Scientist: The target is a winged helix-turn-helix domain-containing protein from Candidatus Altarchaeota: MDISSETGTTAGKVYSLLESQESREARLSEVKKQVGGRYVDYALGWLLRENKISIESRGKTSIVRLN

The starting nanobody, numbered straight along its chain: QVQLQESGGGLVQAGGSLRLSCAASGTSESPAIMGWYRQAPGKEREFVATINLYGRTKYADSVKGRFTISRDNAKNTVYLQMNSLKPEDTAVYYCAVTFDFFARSLGEDSYWGQGTQVTVSS

Here is the predicted structure of the unmutated complex.
């Protein structure tokens, strides 16, 4: 199984999850819980690098938002 | 190899209801988008409804309020509850899926079922 392919699929799932939210955002912990998989951090990094998402801290909580 | 099996079609009187099902097999991944298209005799295939992995739905204007799409991700199965059926809903209904999680809709590179006939008598 290819790490690159699995990371890409996981990134698509993060995108799909955020897209399904009316606010286009979700808590980082919820994103990881619902999307799952061993490469979710890689997927988040890729989405950040491609400027498709933003991650910001709100107190002790991080929020992931579609750009 | 991904295969789609539609079921639940049939003959029903106007005003009646049917529930279509479509199970995707031959894959360990849940489809990114599952949905339904229909084709009446002599017409182009038209969009009916889609649902993504996380529950976002889209409907054609002609079916809003009457049809409800849902999915069971554990079974890789999509359902179409069709209420208040009209003779105009008579068509072959096709299930379709894609595994492209960045897609916003189904397209030519989607997997398609063989179709199930729905006939609504007046």
């Amino acid at each position: 199984m290819d790490i690159s392919s699995e990371t890409g699929t996981t990134a698509g799932k993060v995108y799909s999850l955020l897209e399904s939210q009316e606010s286009r955002e979700a808590r980082l912990s919820e994103v990881k819980k619902q999307v799952g998989g061993r490469y979710v951090d890689y997927a988040l990094g890729w989405l950040l690098r491609e400027n498709k998402i933003s991650i910001e801290s709100r107190g002790k909580t991080s929020i992931v938002r579609l750009n | 190899q991904v295969q789609l099996q539609e079921s639940g079609g049939g003959l029903v009187q106007a005003g009646g209801s049917l529930r279509l099902s479509c199970a995707a097999s031959g894959t360990s991944e849940s489809p990114a988008i599952m949905g339904w298209y229909r084709q009446a005799p002599g017409k182009e295939r038209e969009f009916v409804a889609t649902i993504n992995l996380y529950g976002r739905t889209k409907y054609a204007d002609s079916v809003k309020g009457r049809f409800t799409i849902s999915r069971d991700n554990a079974k890789n199965t999509v359902y179409l509850q069709m209420n208040s059926l009209k003779p105009e809903d008579t068509a072959v209904y096709y299930c379709a899926v894609t595994f492209d999680f960045f897609a916003r809709s189904l397209g030519e590179d989607s997997y398609w079922g063989q179709g199930t006939q729905v006939t609504v008598s007046s």

All structures and binding effects here come from a model, not from experiments.

Scientist: What happens with E29→F and Y54→S in the binder? E29 in CDR1 forms a salt bridge with target K13, and Y54 in CDR2 rests against target K13, S16 and L17.

Colleague: The variant is predicted to bind far worse, with no reliable placement on the target. Losing a charge pair and a broad ring together probably leaves target K13 poorly partnered.

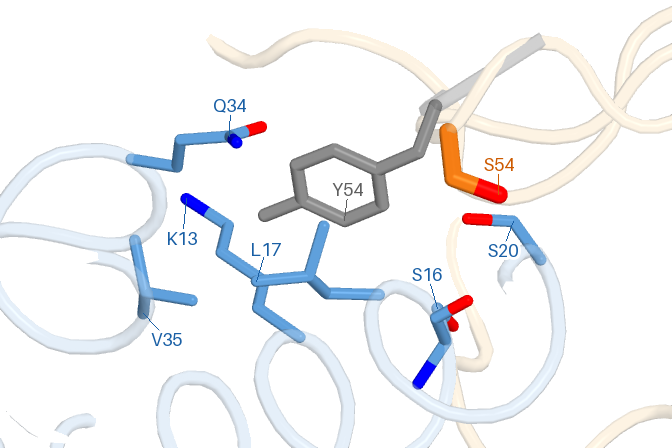
Y54→S overlaid on the incumbent's pose near target K13, S16 and L17, with the old side chain gray, the new one orange and target residues blue. The close-ups each come from a single predicted structure, whose polar contacts are dashed; a bond that most other predictions lack is treated as absent in the text.

Scientist: And R56→Y with R104→Y? R56 in CDR2 hydrogen-bonds to the target's E19 backbone and touches its S20, while R104 in CDR3 forms a salt bridge with that E19.

Colleague: Predicted binding is much worse, and the pose becomes uncertain. Neutral tyrosine cannot replace the charge pairing with target E19, which may be part of the cost.

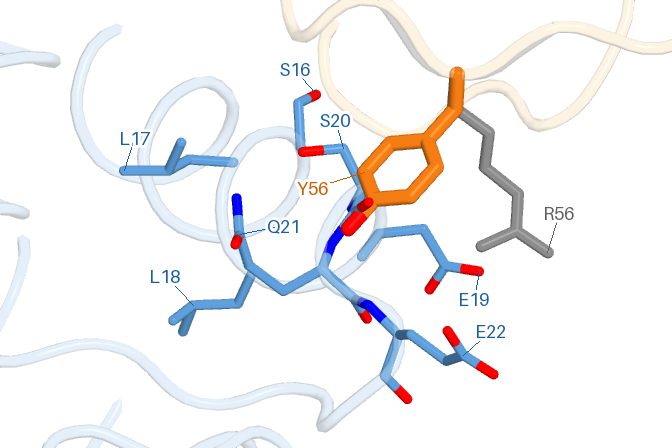
R56→Y overlaid on the incumbent's pose near target E19 and S20.

Scientist: What about R56→N, at that same contact, with F102→I? F102 in CDR3 lies against target A11, G12, Y15, W46 and L47.

Colleague: This too is predicted to bind far worse, without a convincing pose. Isoleucine is hydrophobic, but may be too small and branched to cover a patch lined with aromatic rings. The asparagine could also contribute.

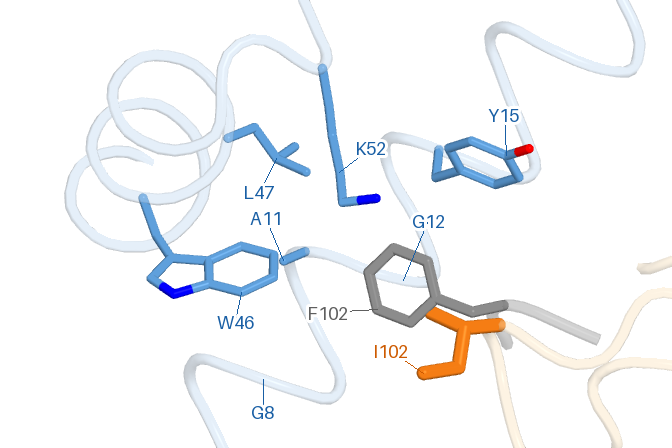
F102→I overlaid on the incumbent's pose near target Y15, W46 and L47.

Scientist: Suppose F102→W on that patch comes with N52→L. N52 in CDR2 only grazes target S16 and S20.

Colleague: Predicted binding stays about the same, so the starting design remains the incumbent. W102 keeps target A11, G12, Y15 and W46 but loses L47, and L52 brushes target S16, E19 and S20. The backbone hydrogen bond from binder F101 to target S16 disappears, so gains and losses may cancel.

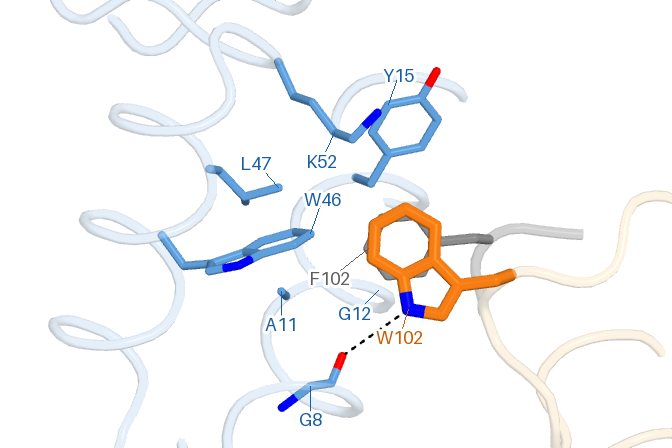
F102→W near target A11, G12, Y15 and W46.

Scientist: How do Y54→F and R56→H fare, replacing the ring on target K13, S16 and L17 and the arginine at target E19 and S20?

Colleague: They make little predicted difference, and the incumbent stays. F54 keeps the same neighbours, suggesting that the ring matters more than the hydroxyl. H56 still touches target S20 but loses the backbone bond to E19, perhaps offset by a new hydrogen bond from binder N52 to target S20.

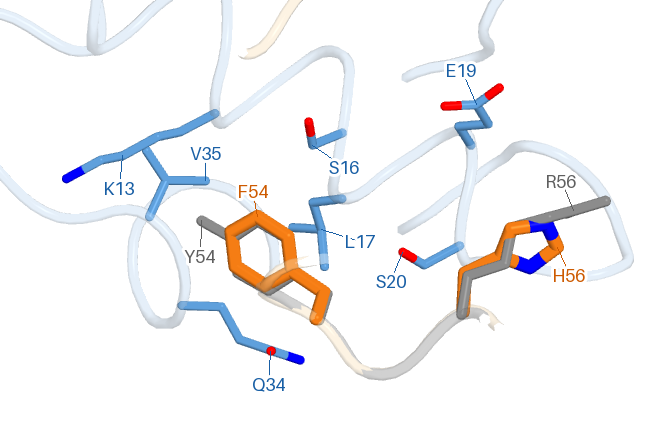
Y54→F and R56→H near target K13, S16, L17, E19 and S20.

Scientist: What if R56→G, beside target E19 and S20, is paired with F102→W, on the patch around target Y15 and W46?

Colleague: That variant is predicted to bind far better and becomes the incumbent, carrying both changes forward. W102 covers target A11, G12, Y15, W46 and K52, and hydrogen-bonds to the target's G8 backbone. G56 hardly reaches target S20, but binder N52 gains a bond to the target's S16 backbone.

Tryptophan offers a wider ring and an NH donor, while glycine may let CDR2 settle. Since tryptophan brought no net gain alongside L52, the combination seems to matter.

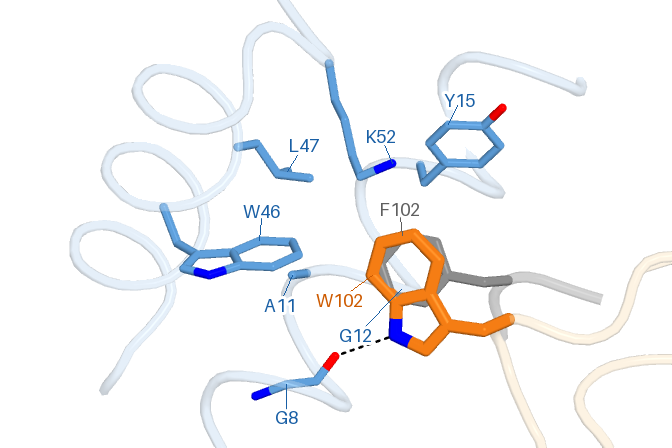
F102→W near target G8, Y15, W46 and K52.

Scientist: From there, what do Y54→F and W102→F do? Y54 still meets target K13, S16 and L17, and W102 has those contacts around target G8 and W46.

Colleague: The model predicts much worse binding. F54 keeps its contacts, and binder R104 gains a hydrogen bond to target Y15. F102 regains target L47 but loses K52 and the G8 bond. That smaller ring, with no donor, is the likelier cause, given that F54 was tolerated earlier.

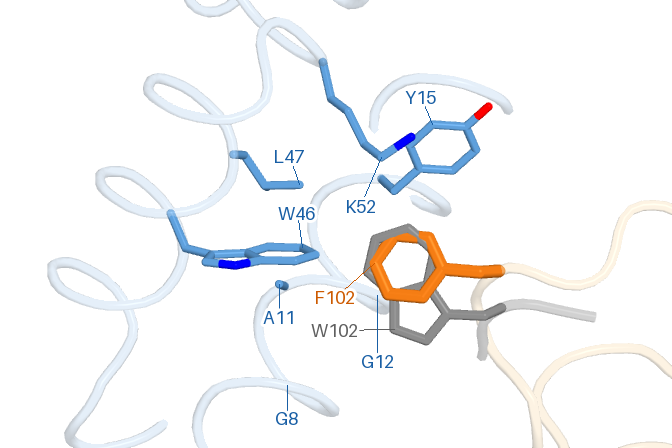
W102→F near target G8, Y15, W46 and L47.

Scientist: What about I33→L in CDR1 and E108→D in CDR3? Neither original residue has a lasting contact with the target.

Colleague: The pair is predicted to bind better, and both changes pass into the new incumbent. Neither new residue holds a target contact, although binder R104 now also presses against target E19. A shift in loop shape is possible, but the contacts don't establish why it helps.

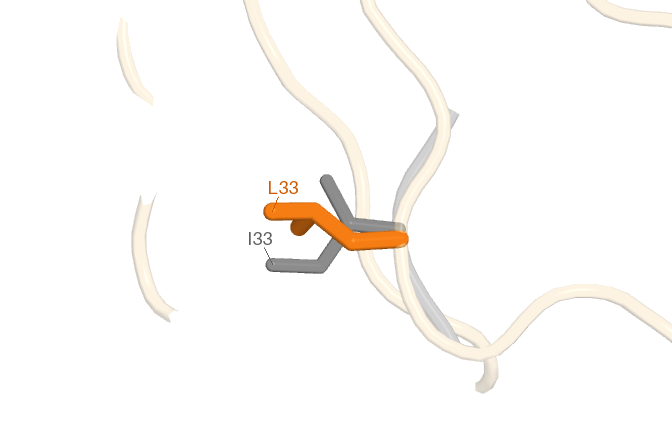
I33→L, with no target residue close enough to draw.

Scientist: And K58→N in CDR2 with S110→D in CDR3, where the original residues likewise make no steady target contact?

Colleague: Predicted binding is worse. Both positions stay clear of the target, so contacts offer no explanation. The binder becomes more negative, but any role for charge is a guess.

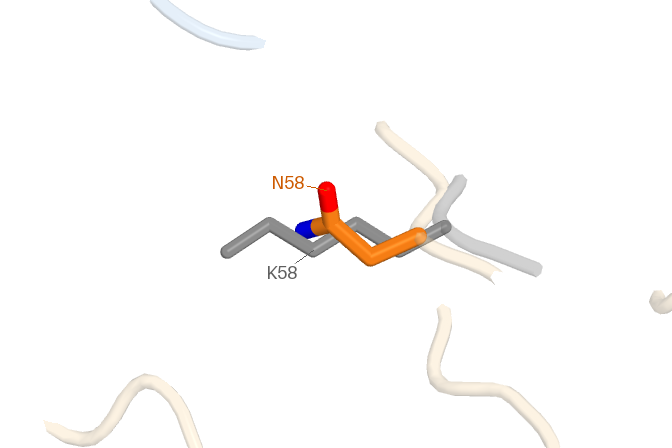
K58→N, with no target residue close enough to draw.

Scientist: Take Y54→G and G55→H in CDR2. Y54 lies on target K13, S16 and L17, while G55 just skims target S20.

Colleague: They are predicted to bind far worse, and no dependable pose emerges. Glycine at 54 removes the ring's packing surface, and histidine at 55 may crowd or strain the loop.

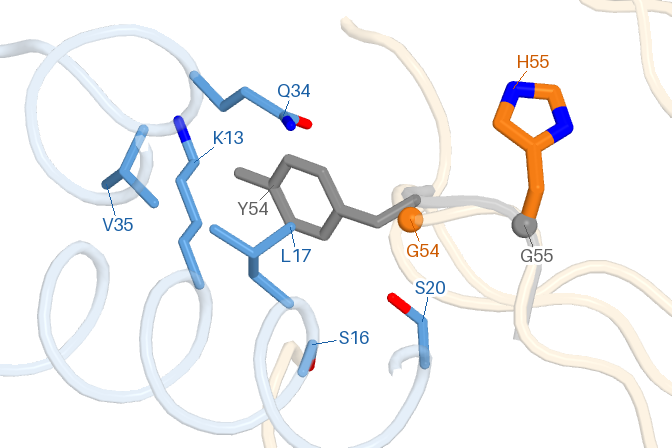
Y54→G and G55→H overlaid on the incumbent's pose near target K13, L17 and S20.

Scientist: How about F101→K and W102→Y? F101 in CDR3 covers target T9, G12 and K13, with its backbone bonded to target S16. W102 bonds to target G8 and covers A11, G12, Y15 and W46.

Colleague: Much worse binding is predicted, with the placement unresolved. Lysine would put positive charge beside target K13, and tyrosine probably cannot reproduce tryptophan's breadth or bonding geometry.

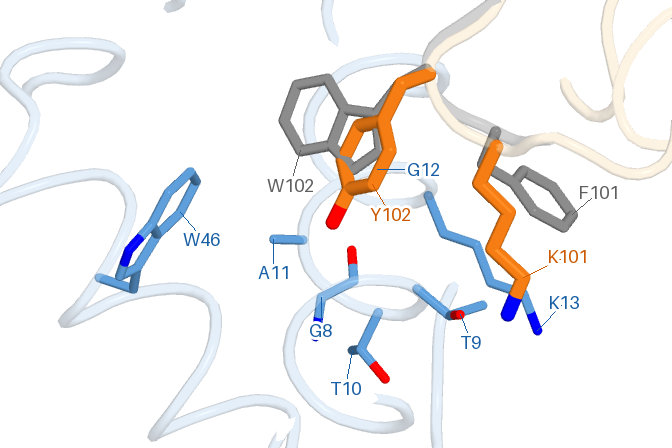
F101→K and W102→Y overlaid on the incumbent's pose near target G8, G12, K13 and W46.

Scientist: What happens with G107→S and S110→D, at CDR3 positions without steady target contacts?

Colleague: Predicted binding is essentially unchanged, and the incumbent stands. Neither new residue engages the target. Since D110 is tolerated here, the earlier loss may owe more to K58→N, though neither is examined alone.

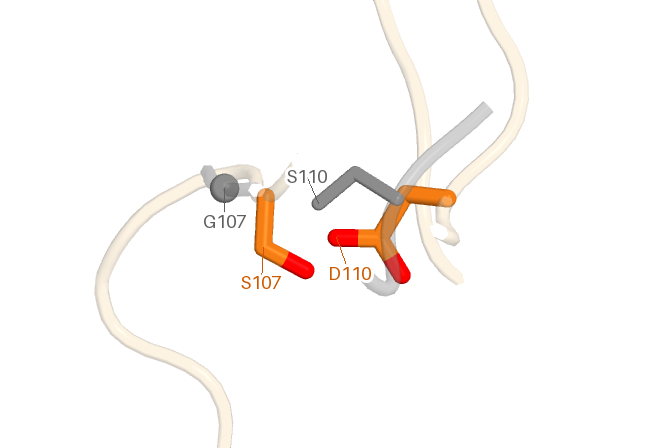
G107→S and S110→D, with no target residue close enough to draw.

Scientist: And Y54→H with F101→D? Both original rings touch target K13, with Y54 also on target L17 and F101 on target T9 and G12.

Colleague: That variant is predicted to bind far worse and has no trustworthy pose. Aspartate might in principle pair with target K13, but this surface appears to need broad nonpolar cover, which both changes reduce.

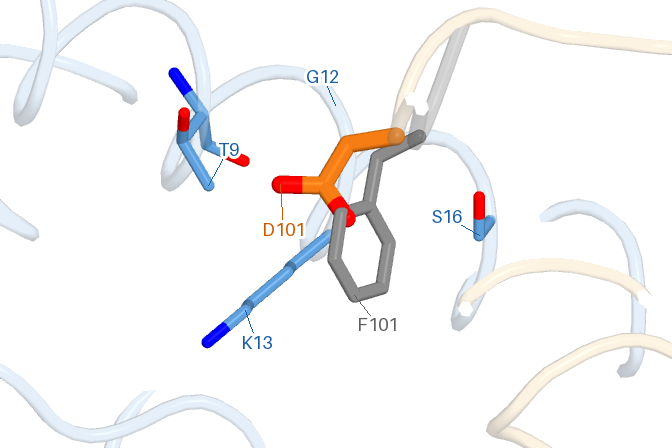
F101→D overlaid on the incumbent's pose near target T9, G12, K13 and S16.

Scientist: What of S28→T with W102→F? S28 in CDR1 has no regular target partner, whereas W102 bonds to target G8 and lies against Y15 and W46.

Colleague: The prediction is for much worse binding. T28 stays off the target, while F102 picks up target L47 and loses the G8 bond. Both variants that restore phenylalanine fall sharply, which points to tryptophan being important in this setting.

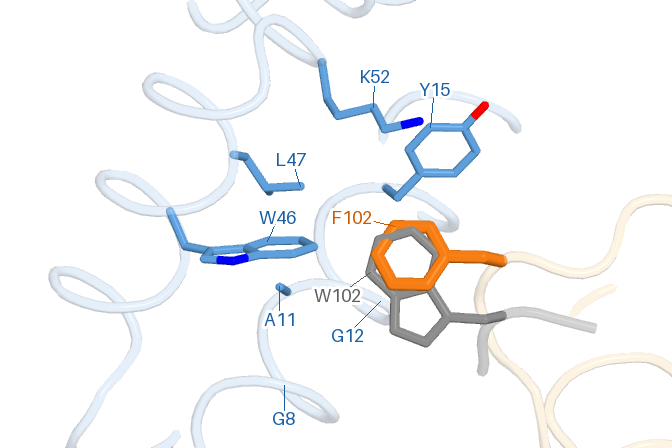
W102→F near target G8, Y15, W46 and L47.

Scientist: Consider G56→D and F101→Y. G56 lightly brushes target S20, and F101 sits on target T9, G12 and K13.

Colleague: Together they are predicted to bind far worse. Y101 keeps those contacts and the backbone bond to target S16, and D56 rests on target S20. However, binder N52 loses its bond to target S16, and binder R104 loses its packing against target Y15. Aspartate near target E19 may disturb the fit, though the added hydroxyl could also be responsible.

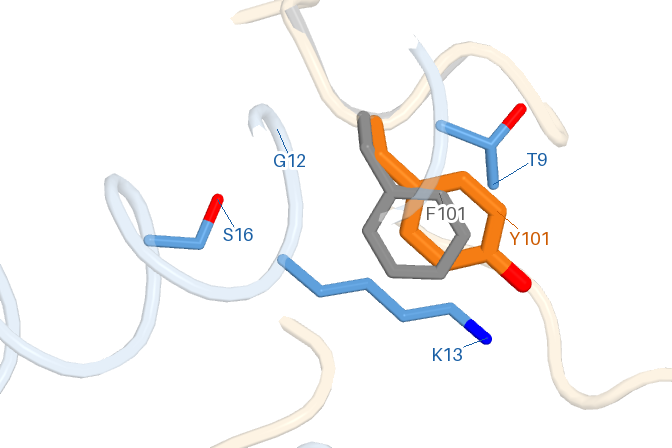
F101→Y near target T9, G12, K13 and S16.

Scientist: What about Y54→K and F101→S, again replacing the rings that share target K13?

Colleague: Predicted binding is far worse, and the model cannot settle on a pose. Lysine may repel target K13, while serine is probably too small to cover target T9 and G12.

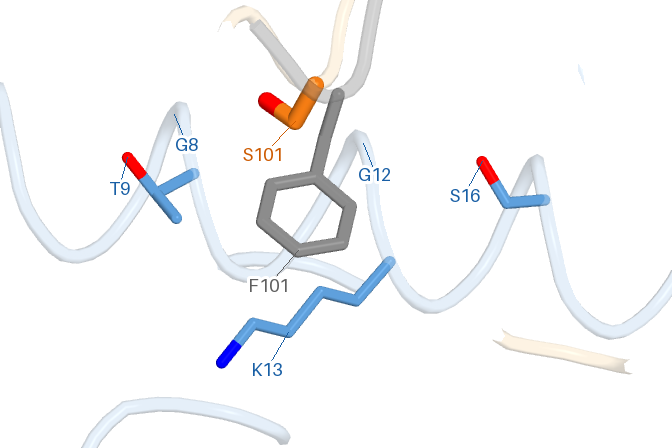
F101→S overlaid on the incumbent's pose near target T9, G12 and K13.

Scientist: How do N52→V and G55→L fare? N52 bonds to the target's S16 backbone, and G55 is at the edge of target S20.

Colleague: They are predicted to bind much worse, with no clear docking position. Valine's side chain cannot make that hydrogen bond, and leucine may not suit a loop position that needs glycine's flexibility.

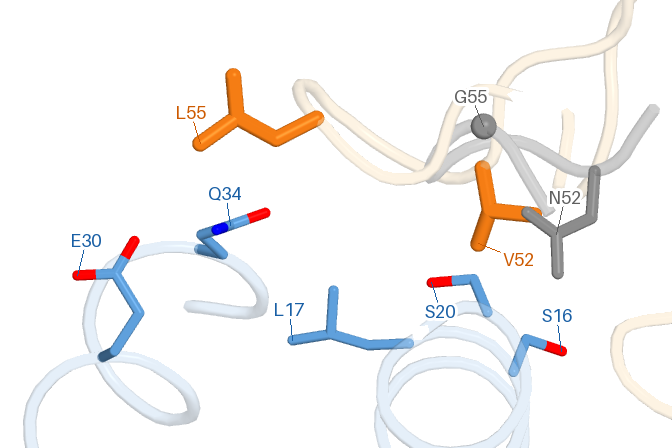
N52→V and G55→L near target S16, L17 and S20.

Scientist: And Y54→D with G55→R, replacing the ring on target K13, S16 and L17 and the glycine by target S20?

Colleague: The model predicts far worse binding and leaves the pose in doubt. Aspartate is likely a poor partner for hydrophobic target L17, and arginine adds bulk where there was none. Either could be responsible.

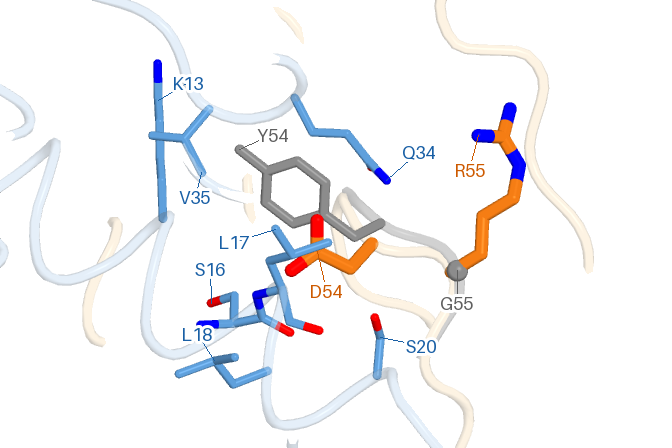
Y54→D and G55→R overlaid on the incumbent's pose near target K13, L17 and S20.

Scientist: What about F101→L and W102→N, where the rings span the target from G8 and T9 to Y15 and W46?

Colleague: This variant is predicted to bind far worse, without a credible pose. Leucine stays nonpolar and asparagine can donate a hydrogen bond, but neither has the flat surface that seems to suit the target's helix around G12.

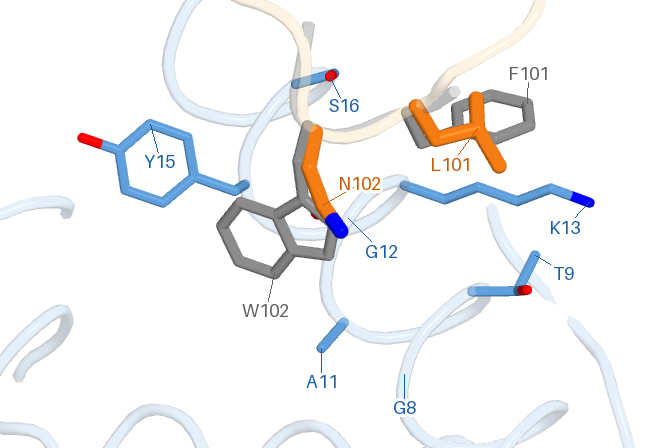
F101→L and W102→N overlaid on the incumbent's pose near target G8, T9, G12 and Y15.

Scientist: Which design comes out best overall?

Colleague: The one carrying I33→L, R56→G, F102→W and E108→D. It is predicted to bind far better than the start, with moderate confidence in the modelled interface.

Its sequence is: QVQLQESGGGLVQAGGSLRLSCAASGTSESPALMGWYRQAPGKEREFVATINLYGGTKYADSVKGRFTISRDNAKNTVYLQMNSLKPEDTAVYYCAVTFDFWARSLGDDSYWGQGTQVTVSS

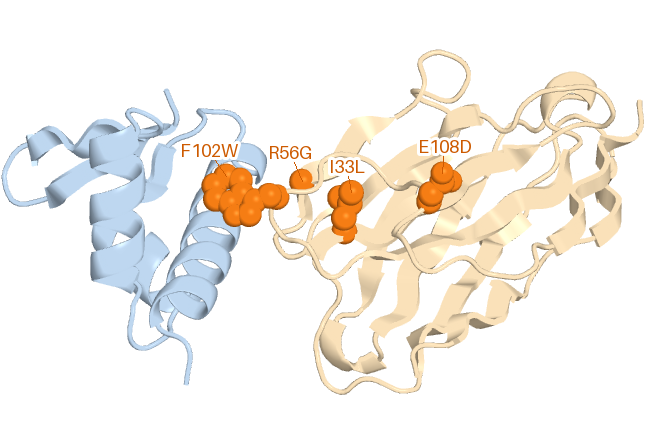
The final complex, with the target pale blue, the binder pale orange and side chains that differ from the start shown as orange spheres.

Scientist: So what does this target want from a binder?

Colleague: The predictions favor aromatic rings along the target's helix from G8 to S20. Binder W102 covers target A11, G12, Y15 and W46 while bonding to the G8 backbone. Binder F101 covers target T9, G12 and K13, and binder Y54 meets target K13, S16 and L17, where phenylalanine also appears acceptable.

Around those rings, they favor asparagine at binder 52 to bond with the target's S16 backbone, arginine at 104 to pair with target E19, and glycines at 55 and 56. Binder L33 and D108 help as a pair, without steady target contacts.

Because changes come in pairs, individual effects remain inferences. Still, the predictions argue against small or charged replacements for the rings, a smaller ring at 102, bulk at 55, and acid at 56, near target E19.